Editing a minibinder against the transposase TnpC homeodomain protein

The target was the transposase TnpC homeodomain domain-containing protein from Enterobacteriaceae.

Target sequence: MNDISSDDIFLLKQRLAEQEALIHALQEKLSNREREIDHLQAQLDKLRRMNFGSRSEKVSRRIAQMEADLNRLQKESDRERYADW

Starting minibinder: DDDDRRYEEVTLNLPGGRILRIKLTALFFKGDPDDPDMPSRWQVDPIFAVIQPDGSVLAGWLDLEYPNLPYEEAKAKAIAETIKAANELIEANQ

In silico complex, binder last:
Amino acid sequence: MNDISSDDIFLLKQRLAEQEALIHALQEKLSNREREIDHLQAQLDKLRRMNFGSRSEKVSRRIAQMEADLNRLQKESDRERYADW
Amino acid sequence: DDDDRRYEEVTLNLPGGRILRIKLTALFFKGDPDDPDMPSRWQVDPIFAVIQPDGSVLAGWLDLEYPNLPYEEAKAKAIAETIKAANELIEANQ
């Protein structure tokens, strides 16, 4: 690549600005997702502590669904954080 | 496993020589058919960029949820919401 025009430089700068803006938006989204995960984890821990002794079938299903949801969100957060874009 | 995840990239032309680029991730959460308070749903989380004619870029993200809809309907609604959000961001930047 021995010949770079001013039009090529303008396009590259525009693409860089786009990538930087998208990365910032993604970082804000991931920070929000991490707060959601922390909130779900706290709710799950509270439910687990409330089940001393015996546990209703409905509470057990709710815990299982929250565990599955938490796992899905954590996997997606990890995928987006370490994605090769 | 990945049947419960979708990823789309969309590029649209907006008025005034602007380009809207959307990167959309959707996750499916299975509900409980015996509990109407826990429906199955698509969680759709777009990030987007508005590329303006002067080369400047505006960007944002949305956190959307669509209970009891198939993916293609949730996707169409999410894209419509993103276009609306992009237009609002453009107006705010004027």
């Amino acid at each position: 690549m021995n010949d770079i025009s001013s039009d090529d430089i303008f396009l590259l700068k525009q693409r860089l600005a786009e990538q930087e803006a998208l990365i910032h938006a993604l970082q804000e989204k991931l920070s929000n997702r991490e707060r959601e995960i922390d909130h779900l984890q706290a709710q799950l821990d509270k439910l687990r502590r409330m089940n001393f002794g015996s546990r209703s079938e409905k509470v057990s299903r709710r815990i299982a669904q929250m565990e599955a949801d938490l796992n899905r969100l954590q996997k997606e957060s990890d995928r987006e954080r370490y994605a090769d874009w | 496993d990945d049947d419960d995840r979708r990823y789309e990239e969309v590029t649209l032309n907006l008025p005034g020589g602007r380009i809207l680029r959307i990167k959309l991730t959707a996750l499916f959460f299975k509900g409980d058919p015996d509990d109407p308070d826990m429906p199955s749903r698509w969680q759709v989380d777009p990030i987007f960029a508005v590329i303006q004619p002067d080369g400047s870029v505006l960007a944002g993200w949305l956190d959307l949820e669509y209970p009891n809809l198939p993916y293609e309907e949730a996707k169409a609604k999410a894209i419509a919401e993103t276009i609306k959000a992009a237009n609002e961001l453009i107006e705010a930047n004027q």

Every structure here was predicted, and every binding outcome was inferred from those predictions rather than measured.

The first mutant, Ile47→Phe in the binder's fourth strand, scored below the starting design. The isoleucine had rested against the target's Leu26 and Lys29, and with phenylalanine the binder could not be placed reliably. A rigid ring may have fitted this helix surface less well than a compact, branched side chain.

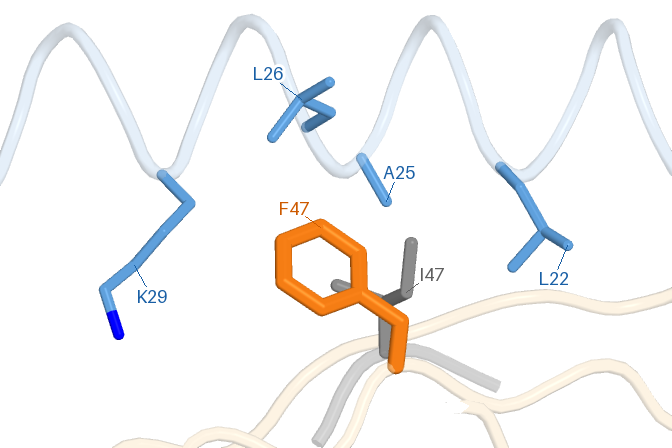
Ile47→Phe, with the old side chain in gray, the new one in orange and the target's Leu22, Ala25, Leu26 and Lys29 in blue. Throughout, dashed lines are the polar contacts of just the one model drawn; the text follows the consensus of the predictions, so the two can differ.

Trp61→Phe, in the fifth strand, scored about level with the starting design and was not kept. Phenylalanine lay against the same target residues as tryptophan, Glu28, Lys29 and Asn32, so the smaller ring apparently covered enough of this patch.

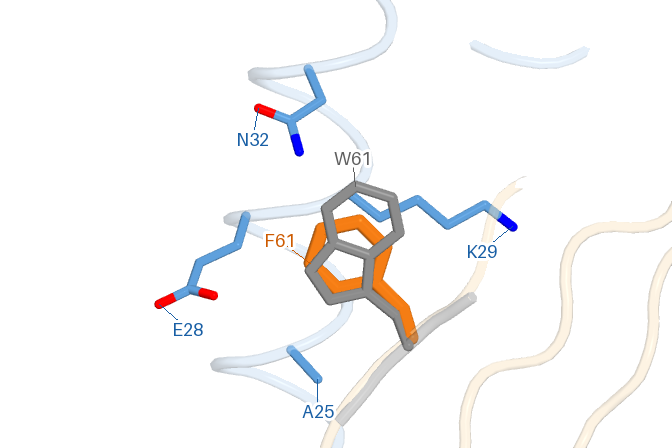
Trp61→Phe, shown with the target's Ala25, Glu28, Lys29 and Asn32.

In the second strand, Leu27→Gln was computed to be unfavorable. Leucine had leaned on the target's Glu76, and the mutant had no dependable predicted placement. Even glutamate offers a nonpolar stem to pack against, which probably suited leucine better than a polar amide.

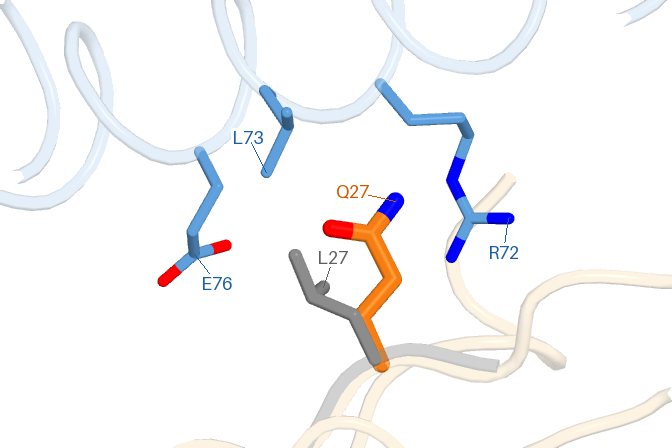
The Leu27→Gln mutant superimposed on the earlier design, with the target's Arg72, Leu73 and Glu76.

The loop edit Asp32→Glu made no real difference to the prediction and was dropped. The longer acid kept the salt bridge to the target's Arg61 and also packed against it, while the binder's Leu27 gained contact with the target's Arg72. Either acid seemed able to do the job.

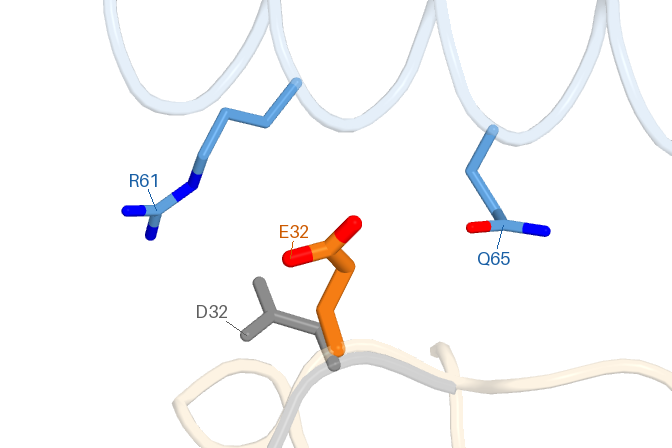
A close-up of Asp32→Glu and the target's Arg61 and Gln65.

Arg5→Glu, in the first strand, scored far below the starting design. Arginine had packed against the target's Glu76 and Arg79 and formed a salt bridge with Glu76. The mutant yielded no trustworthy complex, but reversing the charge plausibly turned that attraction into repulsion, outweighing any benefit of an acid near Arg79.

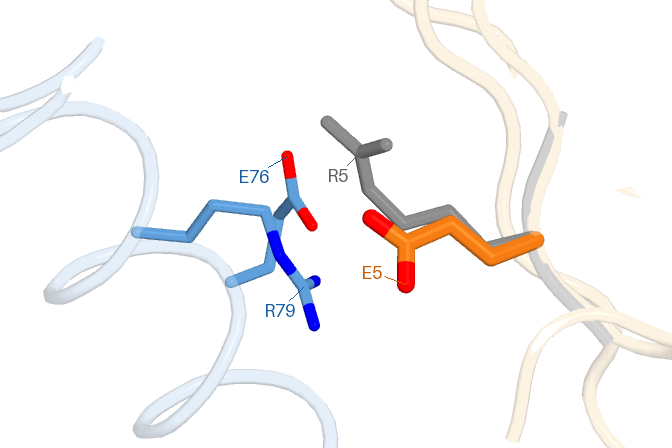
The Arg5→Glu mutant overlaid on the earlier design, with the target's Glu76 and Arg79.

Gly60→Tyr, in the fifth strand, was computed to be favorable, and this mutant became the best design so far. Glycine had only grazed the target's Ala25, and tyrosine just brushed Ala25 and Glu28. Elsewhere, the binder's Asp4 settled against the target's Arg72. These small changes did not clearly explain the gain.

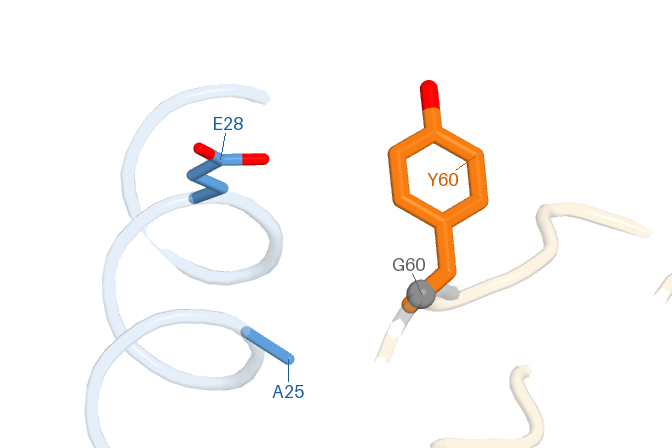
Gly60→Tyr, drawn with the target's Ala25 and Glu28.

With Tyr7→Trp in the first strand, the mutant scored on a par with the best design so far, and tyrosine stayed. Neither ring made lasting contact with the target, consistent with the neutral result.

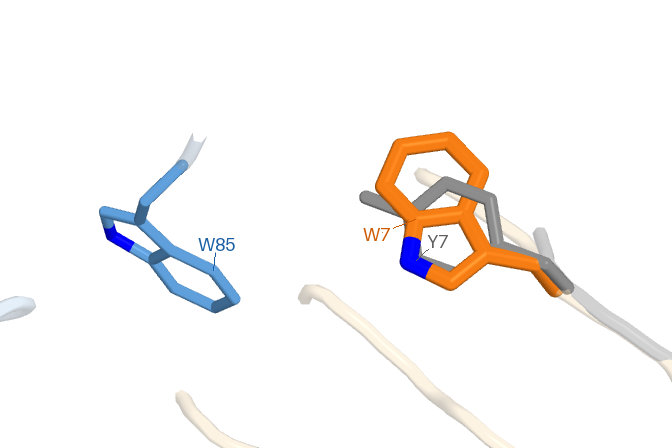
Tyr7→Trp, with the target's Trp85 in view.

Phe29→Arg, in the second strand, scored below the best design so far. Phenylalanine had covered the target's Asp69, Arg72 and Leu73. Arginine formed a salt bridge with Asp69, but gave up that packing and put a positive charge beside Arg72. The salt bridges from the binder's Asp4 and Arg5 to the target's Arg72 and Glu76 also disappeared. The new charge pair apparently could not repay these losses.

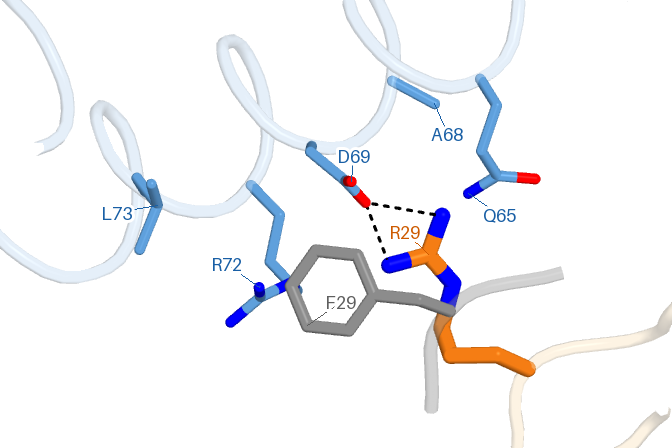
Phe29→Arg, shown with the target's Gln65, Ala68, Asp69, Arg72 and Leu73.

Arg5→Asp was computed to be strongly unfavorable. The edit removed the first strand's salt-bridge partner for the target's Glu76, and no reliable binding arrangement emerged. Since both acids fared so poorly, charge was a likelier cause than the difference in length between them.

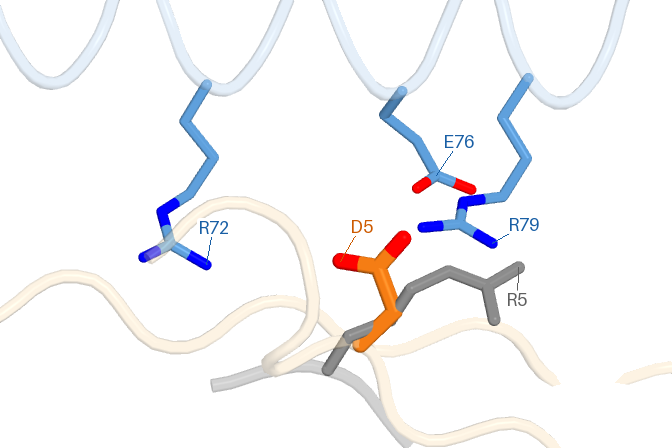
The Arg5→Asp mutant superimposed on the earlier design, with the target's Arg72, Glu76 and Arg79.

Back in the fifth strand, Trp61→Leu scored below the best design so far. In that design tryptophan lay across the target's Ala25, Glu28, Lys29 and Asn32, and leucine reached all but Asn32. New hydrogen bonds from the binder's Lys30 and Gln43 to the target's Gln65 and Arg33 did not compensate. Taken with the neutral phenylalanine result, this suggested that a flat ring spanned the patch better.

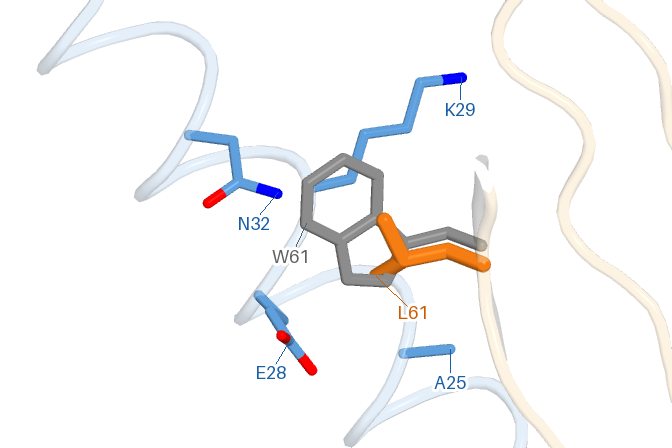
A close-up of Trp61→Leu and the target's Ala25, Glu28, Lys29 and Asn32.

Lys23→His, in the second strand, scored above the best design so far and was carried forward alongside Tyr60. Just before the edit, lysine was packed against the target's Trp85. Histidine touched both Trp85 and the target's Leu22, and the binder's Arg21 gained packing against the target's Glu18. A compact, mostly neutral ring probably suited those hydrophobic neighbors better than a flexible, charged chain.

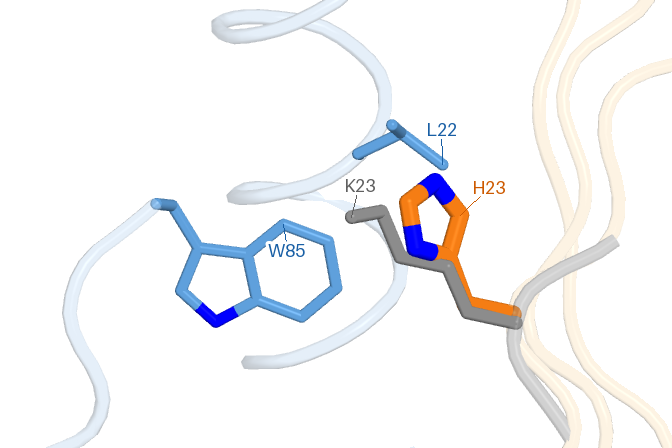
Lys23→His, drawn with the target's Leu22 and Trp85.

At the binder's N-terminus, Asp1→Glu was computed to be neutral and was not adopted. Aspartate had formed a salt bridge with the target's Lys75, which glutamate hardly reached. That terminal pairing seemed to contribute little.

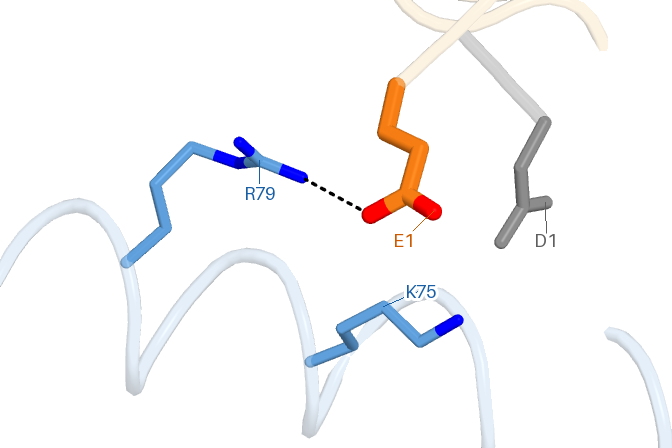
Asp1→Glu, with the earlier binder overlaid on the mutant and the target's Lys75 and Arg79 shown.

The third-strand edit Gln43→Arg was computed to be favorable, joining Tyr60 and His23 in the best design so far. Glutamine had only skimmed the target's Leu73, whereas arginine formed a salt bridge with the target's Glu36. The long, positive side chain presumably gained more there than it paid for approaching the target's Arg33. The bridge from the binder's Asp1 to the target's Lys75 was lost, again suggesting it was dispensable.

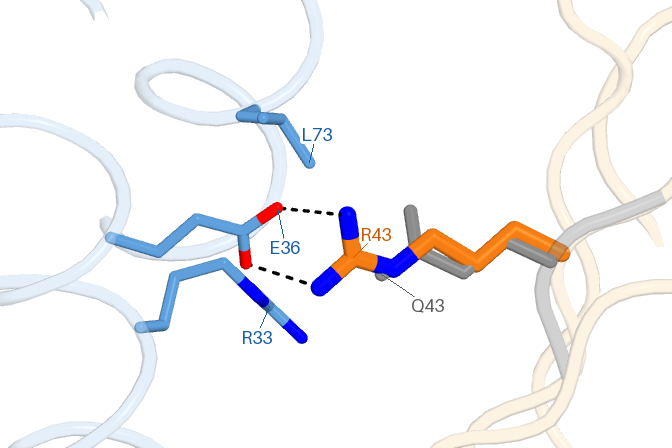
Gln43→Arg, with the target's Arg33, Glu36 and Leu73 in view.

Ile47→Trp, in the fourth strand, scored below the best design so far. Tryptophan kept isoleucine's contacts with the target's Leu26, Lys29 and Trp85 and added Leu22, while the binder's Tyr7 also reached Trp85. The contacts alone did not explain the drop, but the similar outcome with phenylalanine suggested that this site accommodated aromatic bulk poorly.

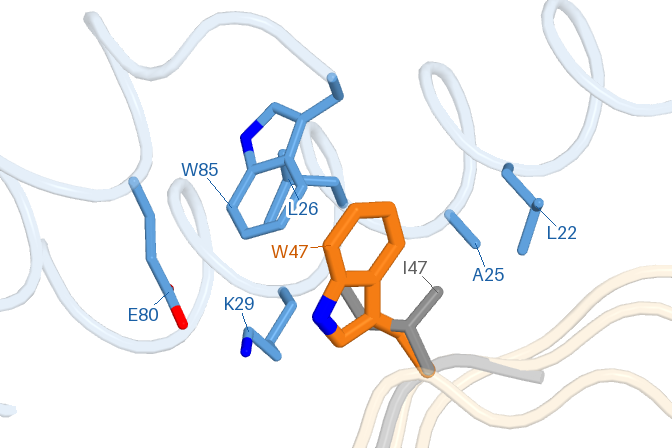
Ile47→Trp, shown with target residues including Leu22, Leu26, Lys29 and Trp85.

Further along that strand, Gln52→Ser left the prediction essentially unchanged and was set aside. Both side chains made only glancing contact with the target's Gln14, so there was probably little to lose with the shorter one.

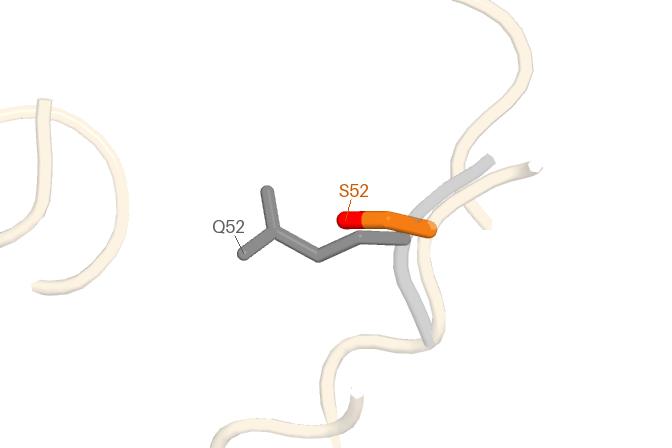
A close-up of Gln52→Ser, with no target residue near enough to be drawn.

Asp54→Gly, in the adjoining loop, scored about the same as the best design so far and was not retained. Either residue sat at the fringe of the target's Phe10, where the acid had no salt bridge to give up.

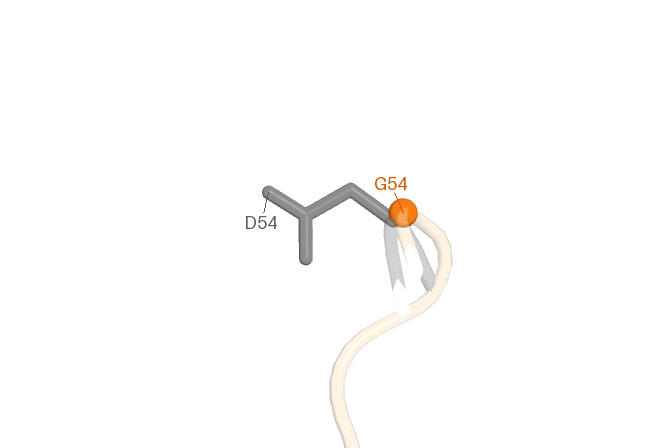
Asp54→Gly, with the target's residues too distant to appear.

The fifth-strand edit Trp61→Tyr was computed to be neutral, so tryptophan remained. Tyrosine preserved the packing against the target's Glu28, Lys29 and Asn32, and the binder's Ala59 picked up the target's Leu22. This fitted a preference for an aromatic ring, with little regard to which one.

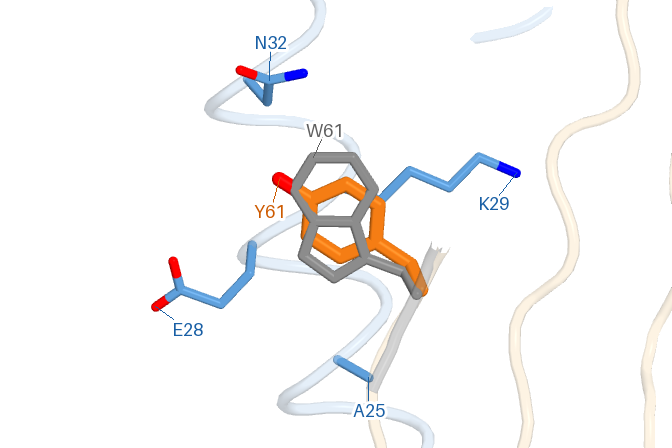
Trp61→Tyr, drawn with the target's Ala25, Glu28, Lys29 and Asn32.

The best design overall carried Lys23→His, Gln43→Arg and Gly60→Tyr. It scored far above the starting design, and its interface was predicted with confidence.

Final sequence: DDDDRRYEEVTLNLPGGRILRIHLTALFFKGDPDDPDMPSRWRVDPIFAVIQPDGSVLAYWLDLEYPNLPYEEAKAKAIAETIKAANELIEANQ

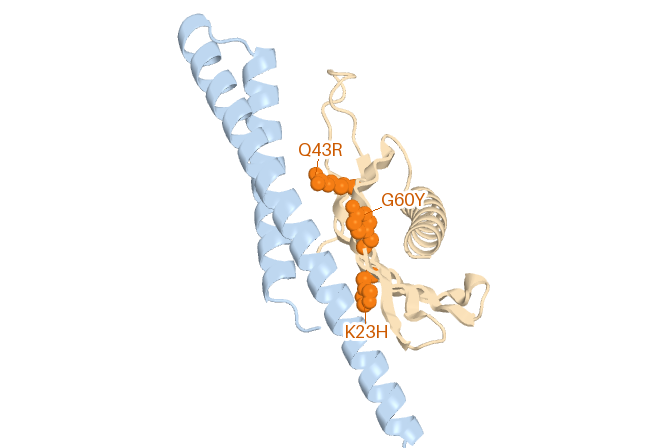
The whole final complex, with the target in pale blue, the binder in pale orange and the side chains that differ from the start as orange spheres.

Overall, the predictions favored a binder that laid well-fitted side chains along the target's helices. On the binder, that meant branched Ile47 against the target's Leu26, Lys29 and Trp85, nonpolar Leu27 against Glu76, and aromatic Phe29 against Asp69 and Leu73. Binder position 61 took tryptophan, phenylalanine or tyrosine about equally well over the target's Glu28, Lys29 and Asn32. Histidine was preferred to lysine at binder position 23, beside the target's Leu22 and Trp85, and tyrosine to glycine at 60, the latter for reasons the contacts left unclear.

The predictions also favored arginine at binder positions 5 and 43, opposite the target's Glu76 and Glu36, and accepted either acid at 32, opposite the target's Arg61. They argued most strongly against an acid at binder position 5, and also against phenylalanine or tryptophan at 47, glutamine at 27, arginine at 29 and leucine at 61. The edits at peripheral positions 1, 7, 52 and 54 changed little, and added contact alone was no guarantee of better predicted binding.